The target was a lipocalin-like domain from Pseudomonadota, and the sequence used may be one domain of a longer protein. Lipocalins typically fold into a β-barrel that holds small hydrophobic molecules. The binder was a nanobody of 116 residues, numbered sequentially along the chain rather than by an antibody scheme. No laboratory measurements were made: the structures and the effects on binding were all computed.

Target sequence: MVSSPWVGRWQGPEGTYLEITGGPGTYSVTVQNLDGPRSFNAKAGTDTLVFERDGVLETIHAGSGPETGMKWLADKRDCLIVKTGEGYCRD
Starting nanobody: EVQLVESGGGLVQAGGSLRLSCAASGSISDFLAVGWYRQAPGKQRVVVASIFNDDDITYSNSVKGRFTISRDNAKNTVYLQMNSLKPEDTAVYYCWLIDLSGRIYWGQGTQVTVSS

Backbone model:
Amino acid sequence: MVSSPWVGRWQGPEGTYLEITGGPGTYSVTVQNLDGPRSFNAKAGTDTLVFERDGVLETIHAGSGPETGMKWLADKRDCLIVKTGEGYCRD
Amino acid sequence: EVQLVESGGGLVQAGGSLRLSCAASGSISDFLAVGWYRQAPGKQRVVVASIFNDDDITYSNSVKGRFTISRDNAKNTVYLQMNSLKPEDTAVYYCWLIDLSGRIYWGQGTQVTVSS
Repeated sequence: MVSSPWVGRWQGPEGTYLEITGGPGTYSVTVQNLDGPRSFNAKAGTDTLVFERDGVLETIHAGSGPETGMKWLADKRDCLIVKTGEGYCRD
Repeated sequence: EVQLVESGGGLVQAGGSLRLSCAASGSISDFLAVGWYRQAPGKQRVVVASIFNDDDITYSNSVKGRFTISRDNAKNTVYLQMNSLKPEDTAVYYCWLIDLSGRIYWGQGTQVTVSS
């Protein structure tokens, strides 16, 4: 179980962020974007968090800024990625 | 690779009930979560019910109180009991599994049609 190092805030472009609290096993994931902050209950796998947003199963995995597909994060190396176009980094 | 086969769909009148089954080719207790989603014609698929490996169960608001998800780990089978069916429940229903790495597996689906 490796999601404990992910606890804290991860920064996206233009004031967006992903904040992870709780654990182990079950985490609260807060996503701040255009619709304001929204919180979800997430369950941890071995190297992922899974939550449901708007009827869609979302997964979070670690990766590099280029893997986000977002030019604003291209120089970052320590990121969490929900999907292409939605990533949050710490470096 | 896990294979999933749904069954139990059909045509039913509004107010009726159906029970869907999903047989998995592997042990469902090894997965992070199992569940059901549905897709109506021309619409996005949406999750309707989930069971996580800690036995936490969630439902979409549109089915709460009417649908019940359950599983039998010994038979590697997931069930969806659908009561008080409405025409808006008409869709192809798919079962799904999520493994511990976040990979999602889907079945081929079973059609549920609710007539008014």

The site on the target combined strand residues (T26, K43, A44, V50, E52, L57, T59 and H61) with loop residues (G45, T46, D47, T48 and G55). It therefore offered a basic side chain at K43, a nonpolar patch around A44, V50 and L57, and a polar loop from T46 to T48.

In the starting model, binder L32 in CDR1 lay against target A44 and V50. In CDR2, binder F52 covered target K43, while D54 and D56 formed salt bridges with it. In CDR3, binder W96 and I98 met the nonpolar patch, and L100 paired backbone to backbone with target T46. Framework residues V46 and V47 contacted the target around G55. This nanobody was the first parent sequence.

### D56->Q/T58->K

This mutant carried two swaps in CDR2, D56->Q and T58->K. Its affinity, set against the parent sequence, was predicted to come out far behind. In the parent, binder D56 formed a salt bridge with target K43, and T58 made only slight contact with target E52. The modelled complex was too uncertain to show what replaced these contacts. Glutamine is uncharged and could not have kept the salt bridge, which probably contributed, though the two swaps were not separated. The parent sequence was retained.

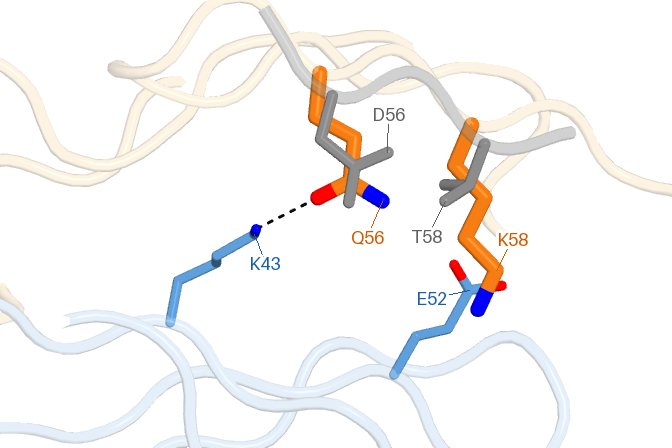
Binder swaps D56->Q and T58->K near target K43 and E52, with old side chains in gray, new ones in orange and target residues in blue. In every panel, a dashed line is a polar contact in that particular model; the text counts only contacts that most of the models share.

### F52->D/G102->T

Here F52->D in CDR2 was joined with G102->T in CDR3. Binding of this mutant to the target was predicted to drop sharply. Binder F52 had rested on target K43, while G102 came only lightly against target T48 and T59. The model gave no dependable placement for either new residue. Losing the aromatic ring at 52 and adding bulk at 102 may both have hurt, and the pair cannot apportion the blame. The parent sequence stood.

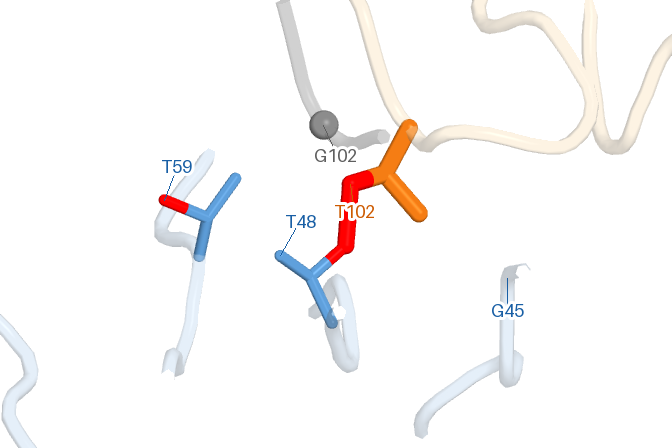
Binder swap G102->T beside target G45, T48 and T59.

### S101->H/G102->Y

Two neighbouring CDR3 residues were changed, S101->H and G102->Y. One would have expected this mutant, compared with the parent sequence, to bind the target much more weakly. Both original residues were small and touched the target lightly, S101 at T46, D47 and T48, and G102 at T48 and T59. No reliable arrangement emerged for the replacements. Crowding by the large tyrosine at 102 is a plausible cause, but the effect of H101 could not be isolated. Neither swap was carried forward.

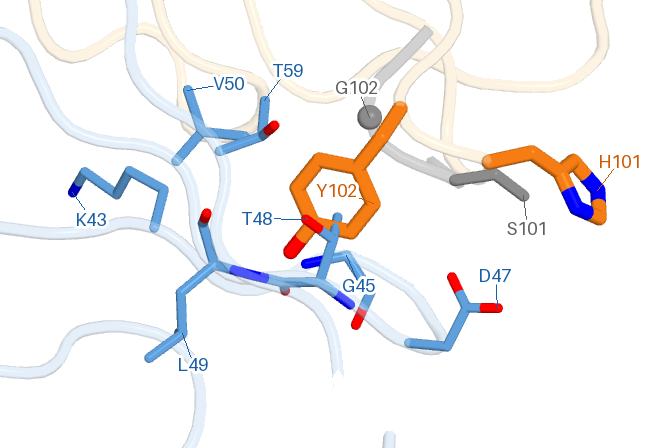
Binder swaps S101->H and G102->Y, laid onto the parent's pose, near target K43, G45, D47, T48, L49, V50 and T59.

### L100->I

A single swap, L100->I, was made in CDR3. For the binder carrying it, association with the target was predicted to be strongly disfavored relative to the parent sequence. Binder L100 had paired backbone to backbone with target T46, made a further backbone hydrogen bond to it and rested its side chain there. I100 kept the pairing but lost the other two contacts, touching target G45 instead. Leucine and isoleucine are equal in size and similarly nonpolar, so the contacts do not fully explain so large a loss. L100 stayed in the parent sequence.

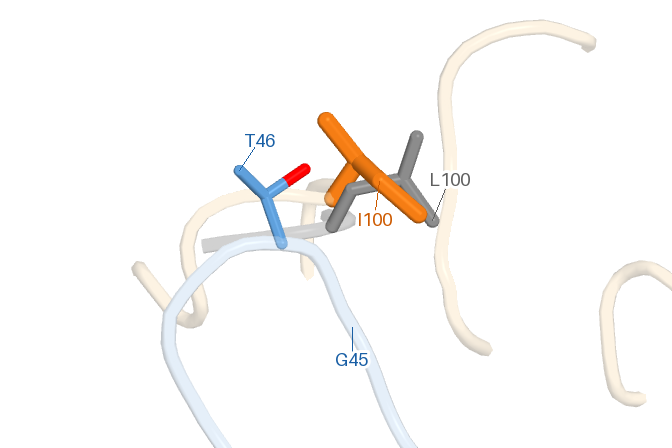
Binder swap L100->I beside target G45 and T46.

### L32->G/D54->G

This mutant placed glycine at two positions, L32->G in CDR1 and D54->G in CDR2. Its affinity was predicted to fall far behind that of the parent sequence. Binder L32 had covered target A44 and V50, and D54 had formed a salt bridge with target K43. The modelled interface could not be trusted after the change. Glycine supplies neither a nonpolar side chain nor a charge, so the loss of both is a reasonable inference, with no way to divide it between them. The parent sequence was unchanged.

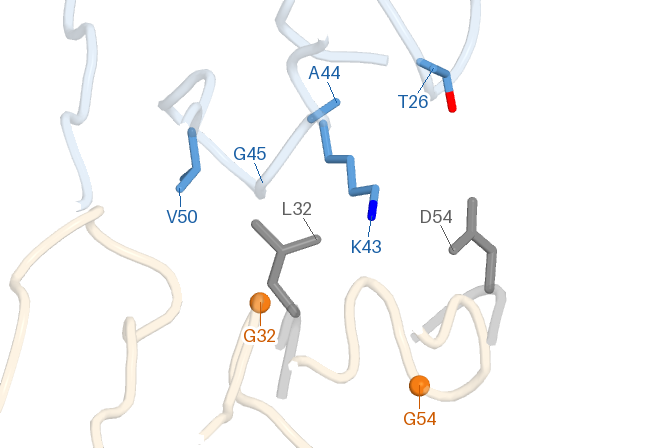
Binder swaps L32->G and D54->G near target T26, K43, A44, G45 and V50.

### I104->K

The only swap was I104->K, near the end of CDR3. Binding to the target was predicted to rise. Binder I104 had made slight contact with target L57. The side chain of K104 instead hydrogen-bonded to the backbone of L57 and lay against T59. Elsewhere, binder Y37 gained a side-chain hydrogen bond to the L57 backbone, F52 reached target V50, and I98 exchanged V50 for T59; L100 lost its side-chain contact with T46. The benefit probably came from lysine's longer, polar side chain, which could form a bond that isoleucine could not. K104 entered the new parent sequence.

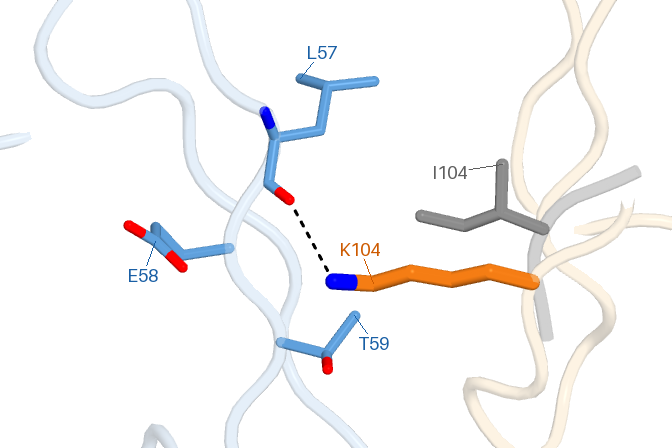
Binder swap I104->K beside target L57, E58 and T59.

### A33->G/L100->M

A33->G in CDR1 was combined with L100->M in CDR3. One would have expected this mutant to bind the target more tightly than the parent sequence. Position 33 had no steady target contact before or after. M100 kept the backbone pairing with target T46 and gained contact with G45, although the additional backbone hydrogen bond to T46 was lost. Binder I98 moved from L57 back to V50, the S101 backbone bonded to target H61, and K104 now also lay against L57. Binder Y37 and F52 lost their recent gains at L57 and V50. Methionine's longer side chain may have helped, but the contribution of G33 is unknown. Both swaps were carried forward.

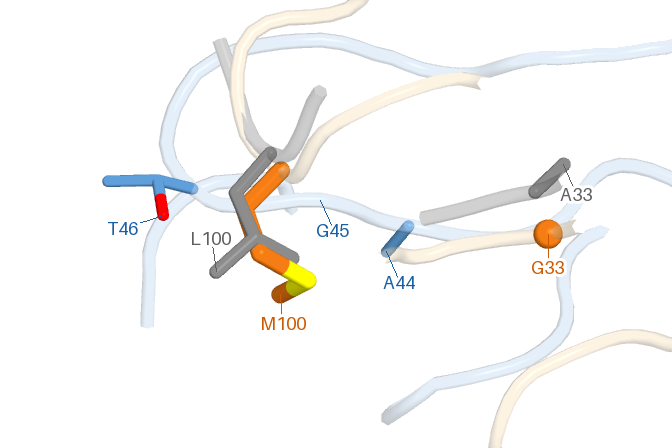
Binder swaps A33->G and L100->M near target A44, G45 and T46.

### G102->L

One CDR3 residue was changed, G102->L. For this mutant, association with the target was predicted to be strongly disfavored relative to the parent sequence. Binder G102 made only light contact with target T48, T59 and H61, yet the model lost its reliable interface once leucine was introduced. With no second swap involved, the loss belongs to this position. The likeliest reason is that there was little room for a bulky side chain. G102 was kept.

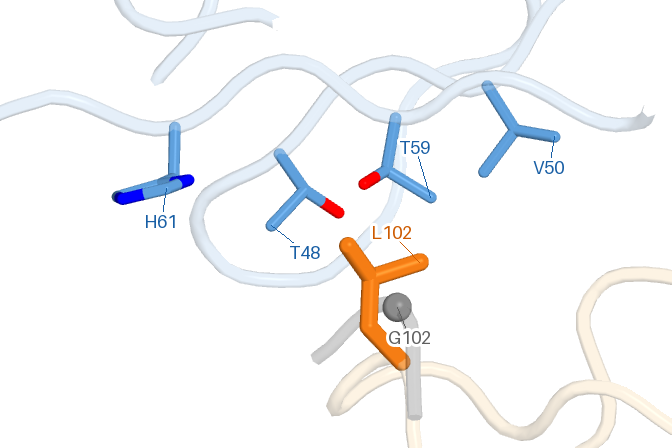
Binder swap G102->L beside target T48, V50, T59 and H61.

### F52->D/M100->Y

This mutant joined F52->D in CDR2 with M100->Y in CDR3. Its affinity was predicted to come out far behind that of the parent sequence. Binder F52 had covered target K43, while M100 had touched G45 and paired through its backbone with T46. Neither replacement could be placed with confidence. Aspartate could in principle attract K43, but any such attraction evidently did not make up for the changes. How much each swap cost remains unresolved, and both were dropped.

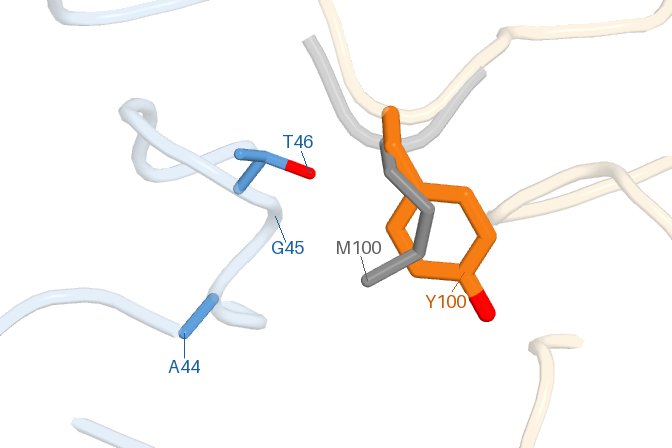
Binder swap M100->Y near target A44, G45 and T46.

### D54->N/D56->S

Both CDR2 aspartates were replaced, D54->N and D56->S. Binding to the target was predicted to drop sharply. Each aspartate had touched target K43 and formed a salt bridge with it. N54 still lay against K43 and S56 grazed it, but both salt bridges were gone. New contacts from binder L32 to K43 and from I98 to L57 did not compensate, and the S101 backbone lost its hydrogen bond to target H61. The removal of two negative charges facing a lysine is the probable reason. The parent sequence kept both aspartates.

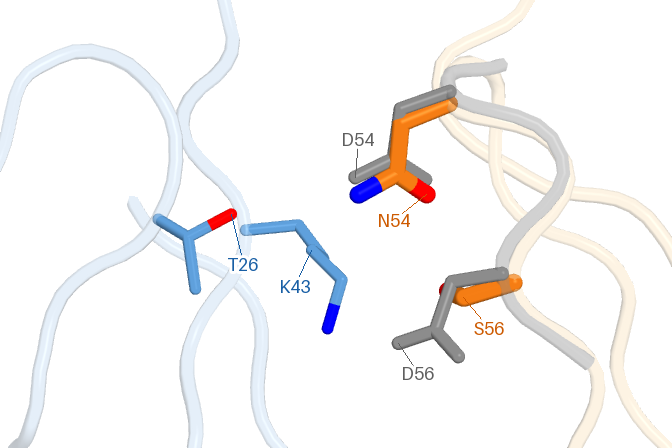
Binder swaps D54->N and D56->S beside target T26 and K43.

### L32->G/M100->Q

L32->G in CDR1 was paired with M100->Q in CDR3. One would have expected this mutant to bind the target much more weakly than the parent sequence. Binder L32 had lain against target A44, G45 and V50, and M100 against G45. The computed pose was no longer credible, so new contacts could not be assigned. The change removed nonpolar surface at 32 and introduced a polar side chain at 100, either of which could have weakened this patch. Neither swap was adopted.

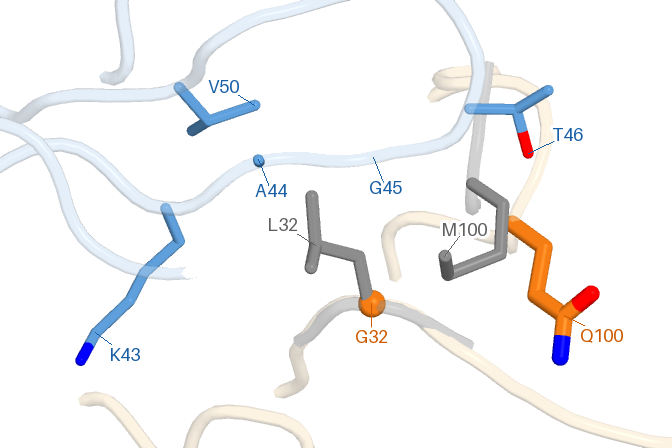
Binder swaps L32->G and M100->Q, laid onto the parent's pose, near target K43, A44, G45, T46 and V50.

### L32->E/S101->D

Two acidic residues were introduced, L32->E in CDR1 and S101->D in CDR3. For this mutant, association with the target was predicted to be strongly disfavored relative to the parent sequence. Binder L32 had covered A44, G45 and V50 on the target, and the S101 backbone had bonded to H61. No trustworthy interface remained. A charge at 32 would suit the nonpolar A44 and V50 poorly, although D101 may also have contributed. The parent sequence was left as it was.

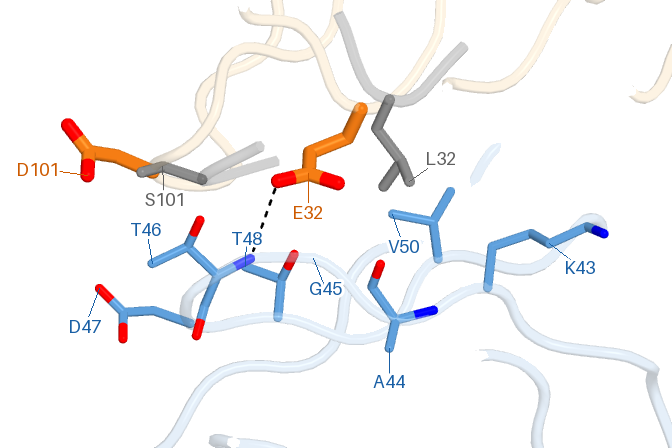
Binder swaps L32->E and S101->D near target K43, A44, G45, T46, D47, T48 and V50.

### I98->M/S101->H

Two CDR3 swaps were made, I98->M and S101->H. The affinity of this mutant, set against the parent sequence, was predicted to come out about even. M98 kept the contact with target V50 and added L57 and T59. H101 retained the backbone hydrogen bond to H61, touched T46 and D47, and formed a further hydrogen bond to D47. These additional contacts brought no predicted gain, and the contacts alone do not show why. The parent sequence was kept.

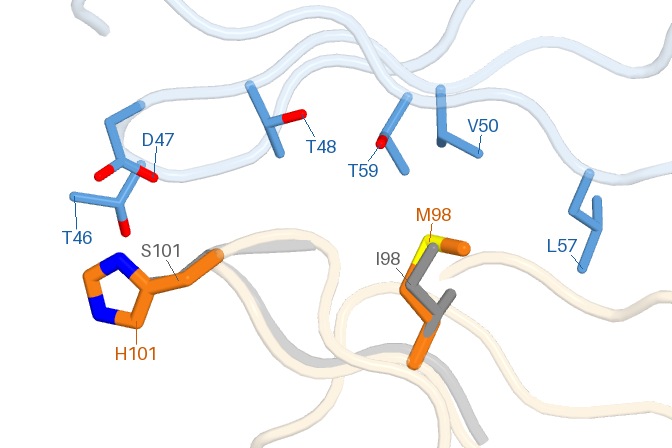
Binder swaps I98->M and S101->H near target T46, D47, T48, V50, L57 and T59.

### F31->Y/S101->Y

Tyrosine was introduced twice, by F31->Y in CDR1 and S101->Y in CDR3. Binding to the target was predicted to rise. Position 31 had no steady target contact in either version. Y101 preserved the backbone hydrogen bond to target H61 and laid its side chain against T46, which S101 had not done. That larger aromatic surface may explain the improvement, but a contribution from Y31 cannot be excluded. Both tyrosines entered the parent sequence.

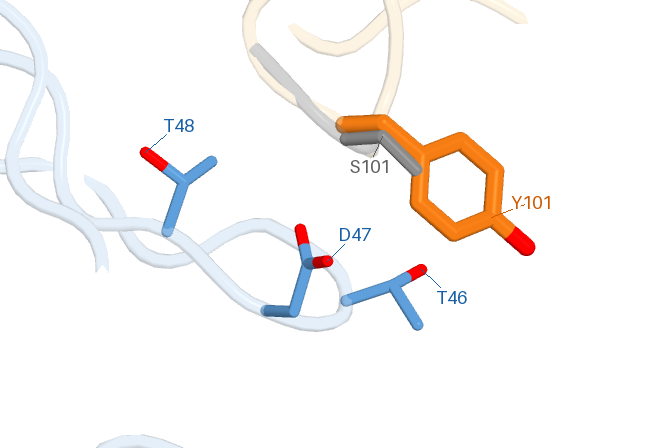
Binder swap S101->Y beside target T46, D47 and T48.

### G102->P

Position 102 in CDR3 was changed alone, G102->P. One would have expected this mutant to bind the target far more weakly than the parent sequence. P102 actually made fuller contact than glycine, touching target T48, V50 and T59. At the same time, binder L32 lost G45 and the Y101 backbone lost its hydrogen bond to H61. The added bulk may have disturbed these neighbours, so that local contact was gained at the expense of the wider interface. Glycine was retained.

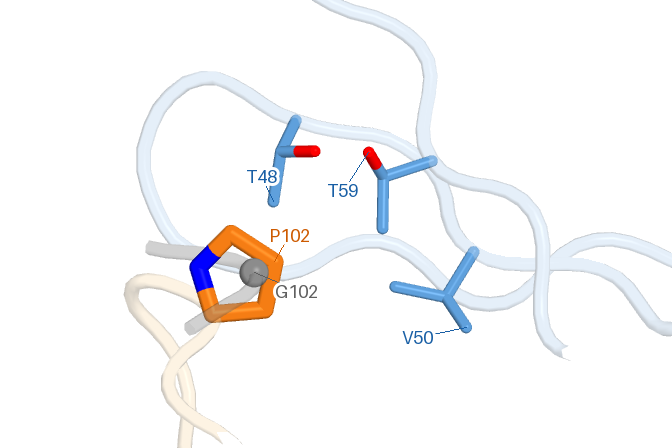
Binder swap G102->P near target T48, V50 and T59.

### I98->L/M100->L

Leucine replaced two CDR3 residues, I98->L and M100->L. For this mutant, association with the target was predicted to be disfavored relative to the parent sequence, though not drastically. L98 still met target V50. L100 kept the backbone pairing with T46 but lost the contact with G45. The shorter side chain at 100 is a possible reason, although the swap at 98 was not tested separately. I98 and M100 remained.

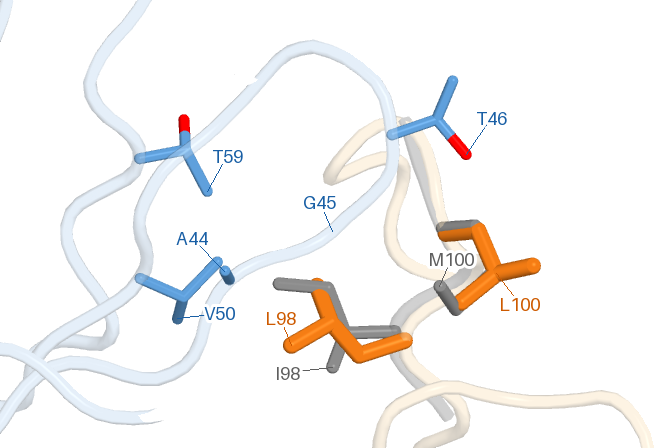
Binder swaps I98->L and M100->L near target A44, G45, T46, V50 and T59.

### F52->I

The single swap F52->I was made in CDR2. The affinity of this mutant was predicted to come out far behind that of the parent sequence. Binder F52 had lain against target K43, whereas I52 could not be placed reliably. Isoleucine is also nonpolar, so hydrophobicity alone did not suffice; the loss of the larger aromatic ring beside the lysine is the likely reason. F52 was kept.

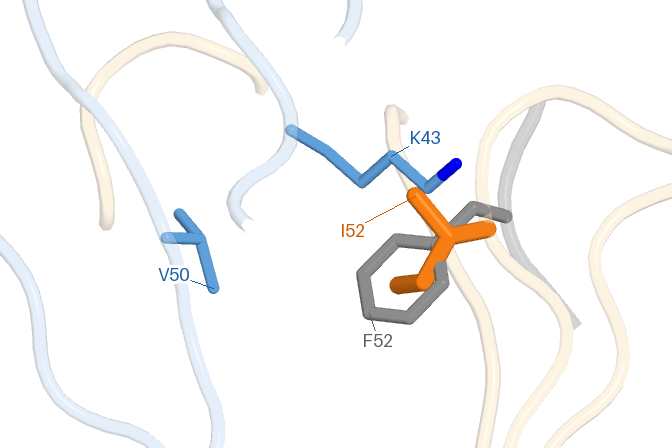
Binder swap F52->I, laid onto the parent's pose, beside target K43 and V50.

### What this target wants from a binder

The best design overall was the parent sequence established by F31->Y/S101->Y, which also carried I104->K and A33->G/L100->M. Its binding was predicted to be far stronger than that of the starting nanobody.

Final nanobody: EVQLVESGGGLVQAGGSLRLSCAASGSISDYLGVGWYRQAPGKQRVVVASIFNDDDITYSNSVKGRFTISRDNAKNTVYLQMNSLKPEDTAVYYCWLIDMYGRKYWGQGTQVTVSS

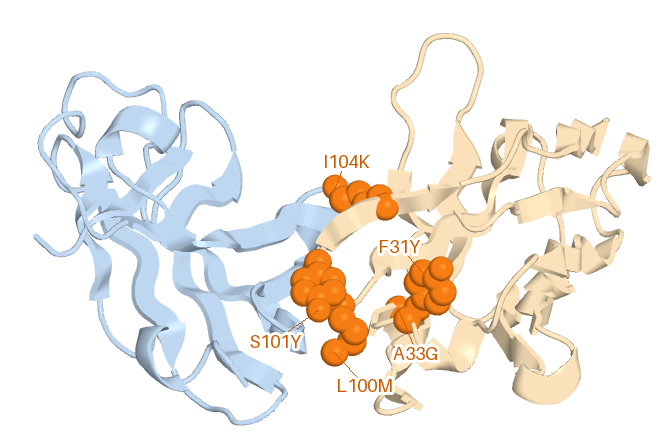
The whole final complex, with the target in pale blue, the binder in pale orange and the side chains that differ from the start as orange spheres.

The predictions favored a negatively charged CDR2 facing target K43. Binder D54 and D56 both formed salt bridges there, and every mutant that neutralized either one fell far behind, though always alongside another swap. Binder F52 should stay aromatic: isoleucine failed on its own, and aspartate failed in both combinations.

Binder position 32 called for a nonpolar side chain against target A44, G45 and V50; glycine and glutamate appeared only in weakened pairs. At position 100, methionine was the best choice seen, in contact with G45 while its backbone paired with T46. Isoleucine was clearly unfavorable there, whereas the evidence against tyrosine, glutamine and a return to leucine came from paired swaps. At position 98, isoleucine served well against V50, and methionine was tolerated in a pair that came out even.

Binder position 101 accepted a larger side chain near T46, with tyrosine favored, though F31->Y accompanied it. Position 104 favored lysine, whose side chain bonded to the backbone of L57. Position 102 should remain glycine: leucine and proline each failed alone, and threonine and tyrosine failed in pairs. Binder V46, V47 and W96 also contacted the target, around G55 and L57, but were never varied, so their preferences remain untested.

The main things to avoid were loss of negative charge opposite K43, loss of the aromatic ring at 52, and bulk at 102. Additional contacts were not a reliable guide by themselves, as G102->P and I98->M/S101->H both showed.